Recognition of an ArsR/SmtB family transcription factor by a three-helix minibinder

The target, an ArsR/SmtB family transcription factor from Oceanospirillales, presents a site that asks for several kinds of chemistry at once. Small residues, among them G93, A97, A98, A100 and A101, leave room for apolar side chains to lie close. Around them stand acids (E38, E46, E108, E115, E122) and bases (R83, R94, R120, R123), so a charge that is welcome at one point may be repelled a short distance away. The 87-residue binder addresses this surface with its helices 1 and 2. All structures and outcomes here were computed, the verdicts on binding being drawn from scores of predicted interfaces; whether any design binds in reality is unknown.

Target sequence: MTENQLQSDTPTFGTEAARLFRCLGDSTRLSLMLLIQEQGELCVCELTEALQLSQPKISRHLAQLRQCGLVEDRRQGQWVFYRLPDSLPGWMGRVLAATAAGQARMIEPAIQRLEVMQNRPERCC

Starting binder sequence: NIRRIIRKIRSARRKIYRILTSMSDSAADIFLRVLRRLSRAARQVREARRRGRDDRYESALRQILRVLEAILEYLRRRQRLLRRILD

In silico complex, binder last:
């Protein structure tokens, strides 16, 4: 088989989808995605408050999401905010929207903690 | 007062998401991108408010809410039309 017969399969269809779903296959990473989608963008201190997890754990999961292309960071002065990238595939956006609609209860406590959080993000970011 | 506007924004977004999940075409992708941009704008207005005057930022949040409500009304009209055709 010559290389030309395989050019249409690089990267292989389905391999990217499986990779993205593996990246989302963690309850913390999925919760991060739903929170960032709901709020538009969030910094690490807001995510630690929302999910009640340590900053090192949140930062590690954000790094994993960024590496798989599911979040991007935006810098403003000394602050870093995480957002869904504009390049997010449309089908993944639909998957996240369907998850948010069917699993809204999953992040509701986190949203409530964010609504009462003082000094966002000026204390932590 | 600003807290009420923010709660209304969240409610409108939730209702729009529910309608969009019943859409299976690329039109939903456009609305999802618009919703993401509106969420970023609302966040940035709230962030700037902590450093500035409330009356200016309240007006910006009300404009974001009006856009969300217009999108919701459009999608609801579309749903009603489709149901009439199917009946």

Each mutant below was built on the running best, which at first was the starting binder.

1. The substitution was Q44R, on helix 2. The complex between the target and this mutant was predicted to bind less tightly than the running best, which stayed unchanged. Q44 had made only slight contact with the target's E41 and R74. The arginine's placement was not predicted reliably, so the contacts do not explain the loss; added positive charge near R74 may have been a cost.

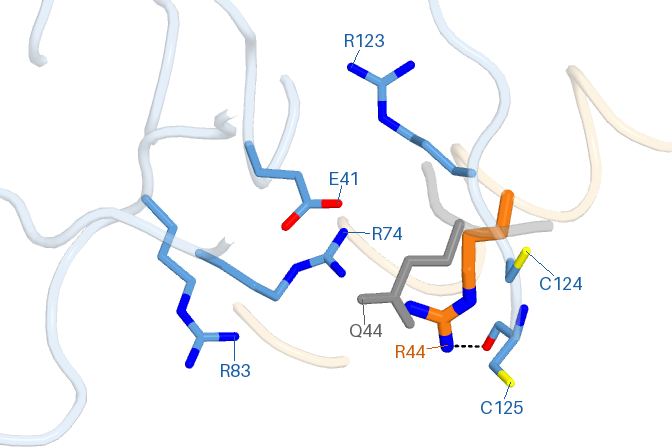
Q44R in close-up, with the old side chain in gray, the new one in orange and target residues E41, R74, R83, R123, C124 and C125 in blue. Each close-up shows one of several predicted models, with close polar atoms joined by dashes; the text goes by what most predictions agree on, which may be fewer bonds.

2. This mutant combined R10N on helix 1 with R36I, R43W and Q44D on helix 2. With these four, the predicted association with the target seemed to deteriorate, and the running best was kept. R10 had formed salt bridges with E38, E108 and E115 of the target, while R43 had paired with E46 and hydrogen-bonded to the backbone of E41. R36 had lain against L84. Asparagine carries no charge to offer three glutamates, a plausible part of the loss, but the four effects cannot be separated and the new pose was uncertain.

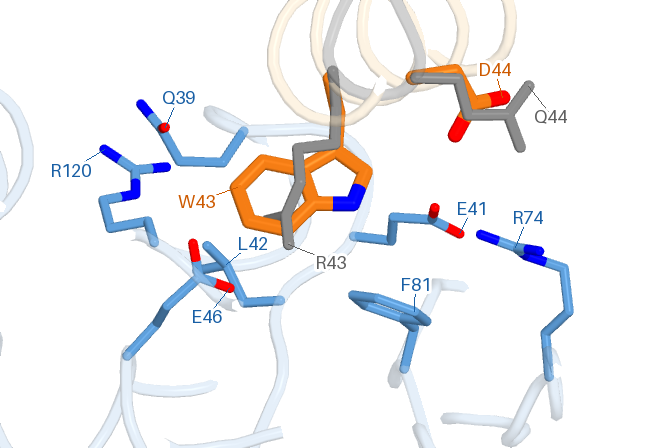
R43W and Q44D, laid onto the earlier design's pose, near target residues Q39, E41, L42, E46, R74, F81 and R120.

3. Here Y17K was introduced on helix 1. It lowered the binder's predicted affinity for the target by a large margin and was not carried forward. Y17 had packed on the target's Q37 and A97. Lysine has no aromatic ring and brings a charge to a largely apolar spot, which probably accounts for the loss, although the mutant's own contacts could not be modelled with confidence.

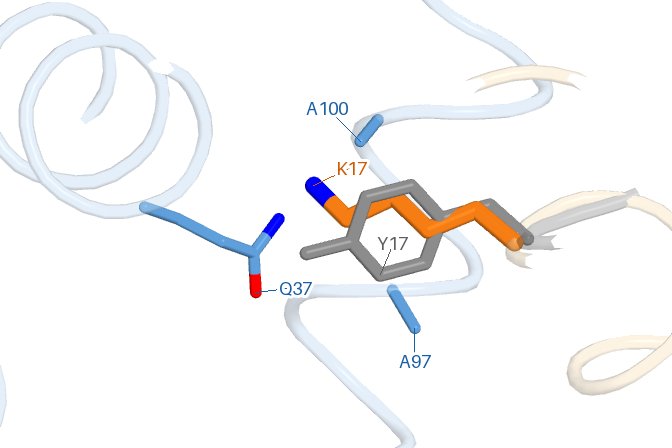
Y17K, laid onto the earlier design's pose, near target residues Q37, A97 and A100.

4. R13M on helix 1 was joined by L32F, Q44E and R46A on helix 2. In comparison to the running best, the binder carrying all four showed a large predicted loss of affinity, and it was set aside. R13 had held E38 of the target through a salt bridge and reached the backbone of Q37 and E38; L32 had packed on R94 and A97. Methionine cannot replace that charge, and phenylalanine may be too bulky beside A97. Neither effect was isolated, and no dependable pose emerged.

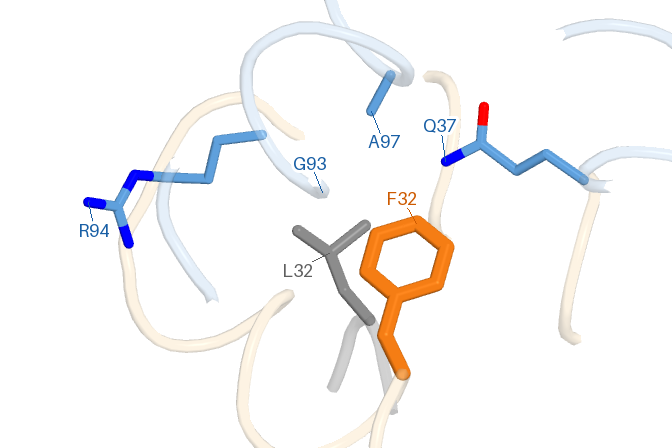
L32F in close-up, with target residues Q37, G93, R94 and A97.

5. Q63R was placed on helix 3. The complex of this mutant with the target was predicted to bind about as tightly as the running best, which was retained. Neither glutamine nor arginine made steady contact with the target, so a change of charge here had little to act upon.

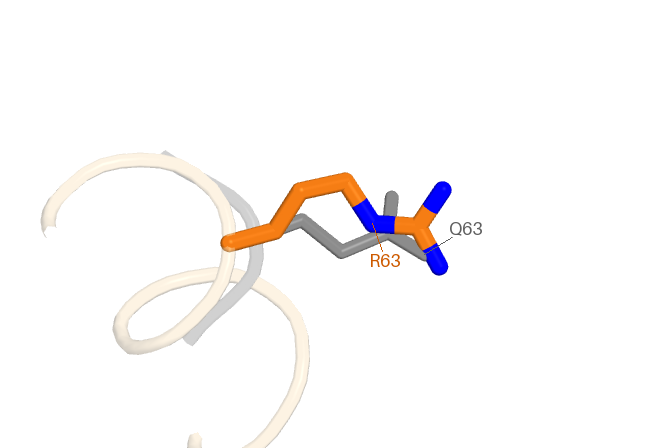
Q63R in close-up, with no target residue near enough to be drawn.

6. This mutant carried R13K on helix 1 with V34I and Q44R on helix 2. With the three together, the predicted association with the target seemed to improve, and all three entered the running best. K13 kept the salt bridge with E38 and a hydrogen bond to its backbone, though it gave up the reach to Q37. I34, like V34, made no steady contact, and R44 lay near the like-charged R74 and R83. Lysine evidently preserved the charge that E38 calls for, but the source of the gain is unresolved; Q44R alone had fared worse in the starting binder.

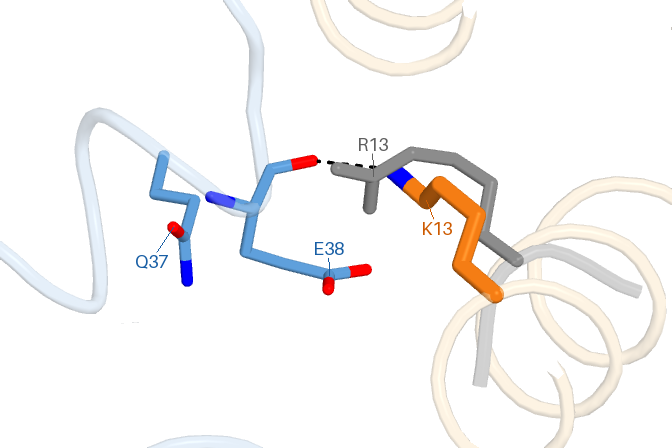
R13K in close-up, with target residues Q37 and E38.

7. R18A, on helix 1, was tested next. Introducing it into the binder kept the predicted affinity for the target about the same, and the running best stood. R18 had only grazed A101 of the target, and alanine did likewise. With so little contact at stake, removing the long charged side chain would be expected to matter little.

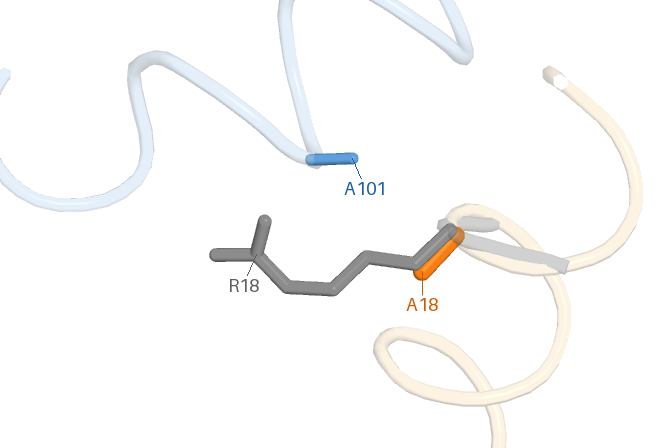
R18A in close-up, with target residue A101.

8. E47D shortened an acid on helix 2. In comparison to the running best, the binder carrying it showed essentially no predicted change in affinity, and it was not adopted. E47 had packed on the target's P121 while sitting near the like-charged E46. D47 made no steady contact, so a lost contact and a relieved repulsion may have offset each other.

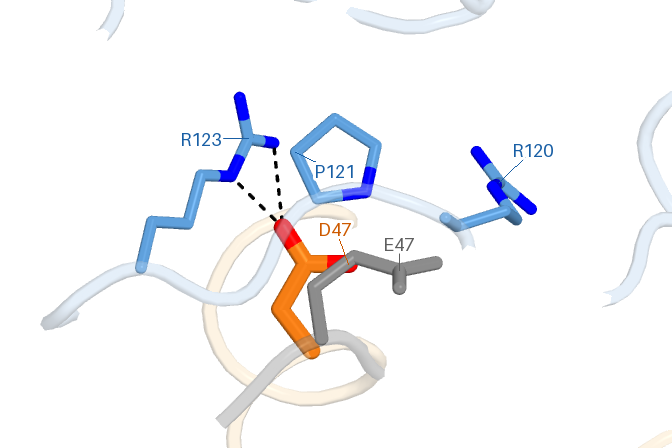
E47D in close-up, with target residues R120, P121 and R123.

9. L32P was introduced in helix 2. The complex between the target and this mutant was predicted to bind far less tightly than the running best, which remained in place. L32 had packed on G93, R94 and A97. Proline is both smaller than leucine and disruptive within a helix, so it probably disturbed more than this one contact; the resulting pose was not reliable.

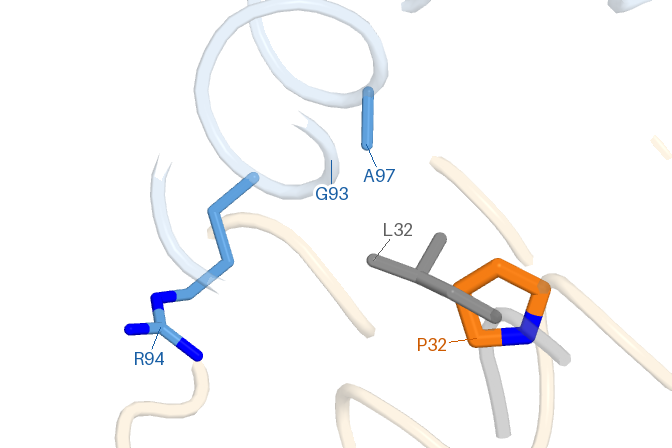
L32P in close-up, with target residues G93, R94 and A97.

10. I6E and R10H on helix 1 were combined with A28L and L32F on helix 2. With these substitutions, the predicted association with the target seemed to deteriorate greatly, and none was retained. R10 had bridged to E108 and E115 and packed on E38 and I111 of the target; A28 had rested on R94, and L32 on G93, R94 and A97. I6 had made no steady contact. Larger side chains at 28 and 32 may have crowded the surface, but the blame cannot be apportioned and the pose was unsettled.

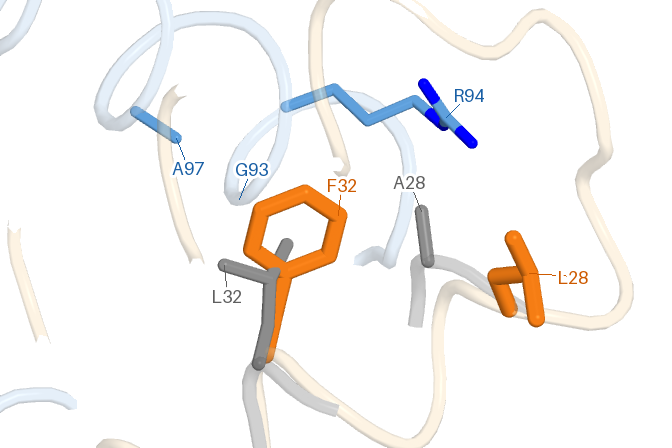
L32F and A28L in close-up, with target residues G93, R94 and A97.

11. E47I replaced the same helix 2 acid with an apolar residue. Introducing it raised the binder's predicted affinity for the target, and it joined the running best. Where E47 had packed on P121 beside the like-charged E46, I47 packed on both R120 and P121. An uncharged, apolar side chain probably suited the proline better and avoided repulsion from E46. The contact between L32 and A97 was lost, evidently at a tolerable price.

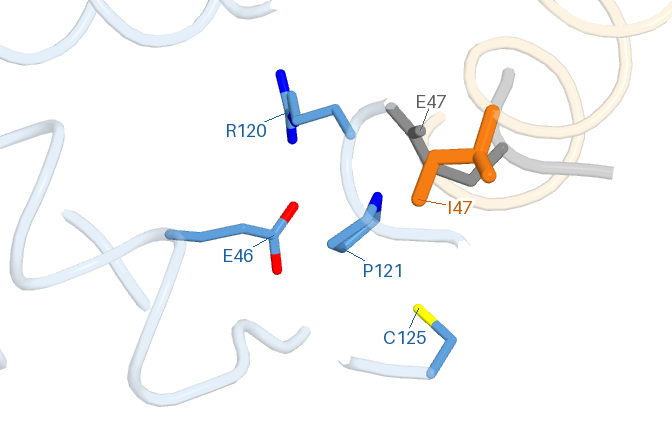
E47I in close-up, with target residues E46, R120, P121 and C125.

12. R43T was made on helix 2. In comparison to the running best, the binder carrying it showed a large predicted gain in affinity, and it was carried forward. R43 had paired with E46 and hydrogen-bonded to the backbone of E41, but it also lay near the like-charged R120. T43 instead hydrogen-bonded to the backbone of Q39. Elsewhere, T21 gained a backbone hydrogen bond to R94, R44 packed on R123 and R46 on E115. Relief of repulsion from R120 may have helped the binder settle, outweighing the lost salt bridge.

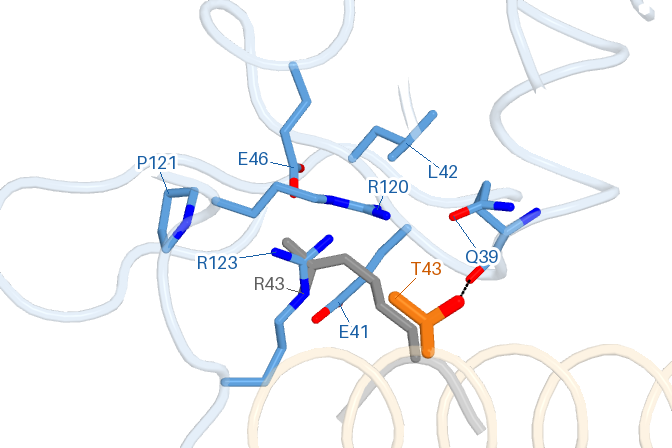
R43T in close-up, with target residues Q39, E41, L42, E46, R120, P121 and R123.

13. F31V altered helix 2 at a position without steady target contact. The complex of this mutant with the target was predicted to bind less tightly than the running best, which was kept. The backbone hydrogen bonds from T21 and M23 to R94 disappeared, as did the packing of D25 on W91, while D29 gained a salt bridge with R94. The effect was therefore indirect; loss of the larger aromatic side chain may have shifted the binder itself.

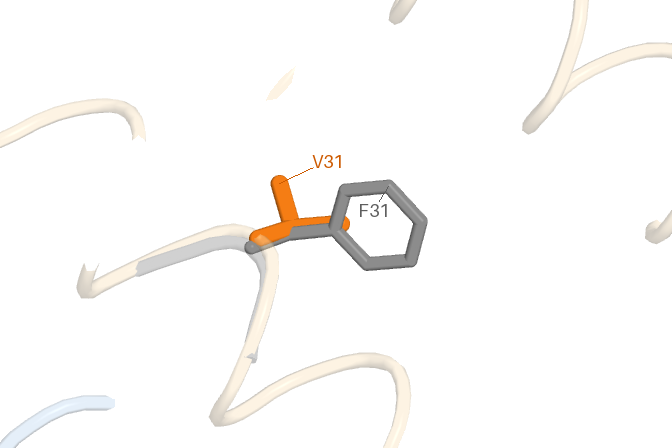
F31V in close-up, with no target residue near enough to be drawn.

14. R18E on helix 1 was combined with D25Q and R51A on helix 2. With the three, the predicted association with the target seemed to deteriorate, and the running best was unchanged. D25 had formed a salt bridge with R94 and packed on G90 and W91; Q25 only packed on R94. R51 had paired with E122, whereas A51 made no steady contact. R18 lost a hydrogen bond to the backbone of A101. Two neutral replacements for charged partners offer a likely explanation, though not a separable one.

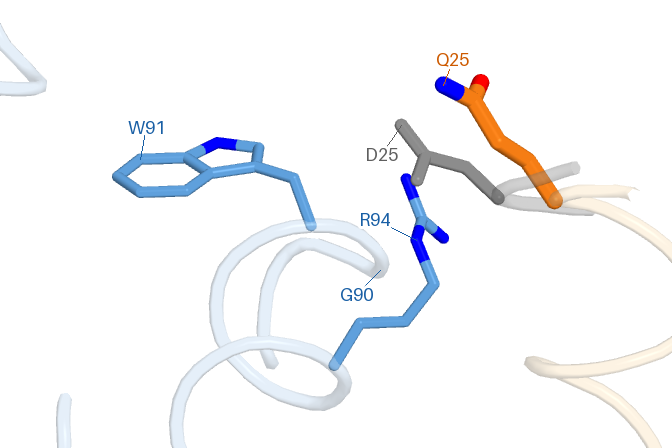
D25Q in close-up, with target residues G90, W91 and R94.

15. R14L and L20V on helix 1 were joined by R50E on helix 2 and G52A in the following loop. Introducing these four raised the binder's predicted affinity for the target, and all were carried forward. R14 had only skimmed A100, A101 and A104, whereas L14 packed on A100, a sensible match of apolar surfaces. V20 lightly touched R94 and A97; E50 and A52 made no steady contact. R10 gained a hydrogen bond to the backbone of A104. The share of each substitution is unknown.

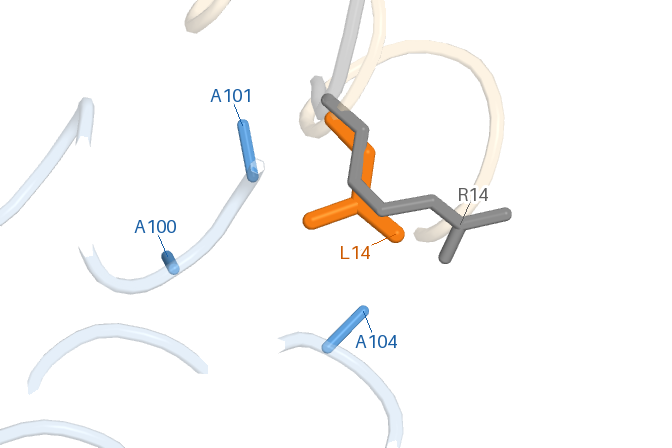
R14L in close-up, with target residues A100, A101 and A104.

16. K8R exchanged one base for another on helix 1. In comparison to the running best, the binder carrying it showed about the same predicted affinity, and it was not adopted. Neither side chain made steady contact with the target, and the positive charge was conserved.

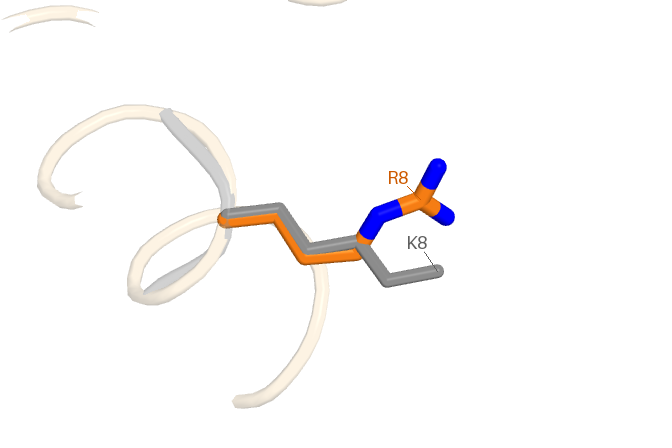
K8R in close-up, with no target residue near enough to be drawn.

17. D25N, R46A and R51K were made together on helix 2. The complex between the target and this mutant was predicted to bind about as tightly as the running best, which was retained. N25 hydrogen-bonded to R94 in place of the salt bridge; A46 lost its contacts with E115; K51 still packed on E122 but lost the salt bridge. D29 gained a salt bridge with R94, which may have compensated in part.

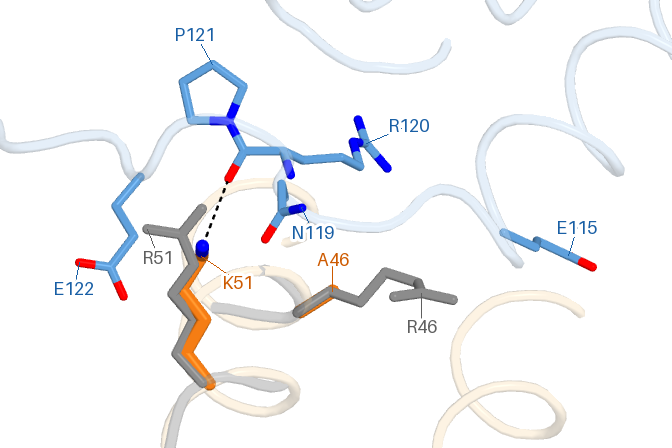
R51K and R46A in close-up, with target residues E115, N119, R120, P121 and E122.

The overall best was the mutant of paragraph 15, predicted to bind far better than the starting binder. It carried R13K, R14L, L20V, V34I, R43T, Q44R, E47I, R50E and G52A.

Final binder sequence: NIRRIIRKIRSAKLKIYRIVTSMSDSAADIFLRILRRLSRAATRVRIARERARDDRYESALRQILRVLEAILEYLRRRQRLLRRILD

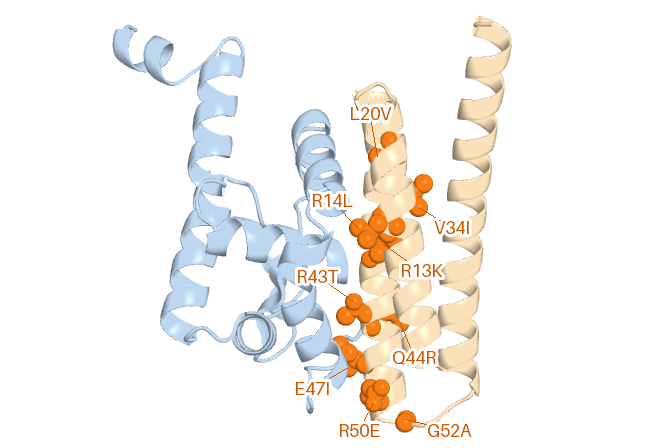
The whole final complex, with the target in pale blue, the binder in pale orange and the side chains that differ from the start as orange spheres.

What this target wants from a binder, as far as the predictions show, is an apolar and aromatic core with charges placed selectively around it. They favor tyrosine at 17, against Q37 and the alanines, and leucine at 32, against G93 and R94; proline at 32 was strongly disfavored, and phenylalanine appeared only in losing combinations. Leucine at 14 is promising beside A100, though it was never tested alone.

A base at 13 suits E38, and arginine at 10 suits E38 and E108; their neutral or weakly basic replacements fared poorly, but always in company. An acid at 25 can pair with R94, yet asparagine was tolerated in one combination. Arginine at 46 and 51 engages E115 and E122, again without proof that either is essential.

The clearest single lessons lie on helix 2. The predictions favor small, polar threonine over arginine at 43, near R120, and apolar isoleucine over an acid at 47, near E46 and P121. Position 44 remains ambiguous. Phenylalanine at 31 deserves to be kept although it does not touch the target, while positions 8 and 63 appear to offer little leverage. Above all, the predictions advise against placing charge on the alanine surface, bulk or proline at 32, and like charges side by side without a compensating contact.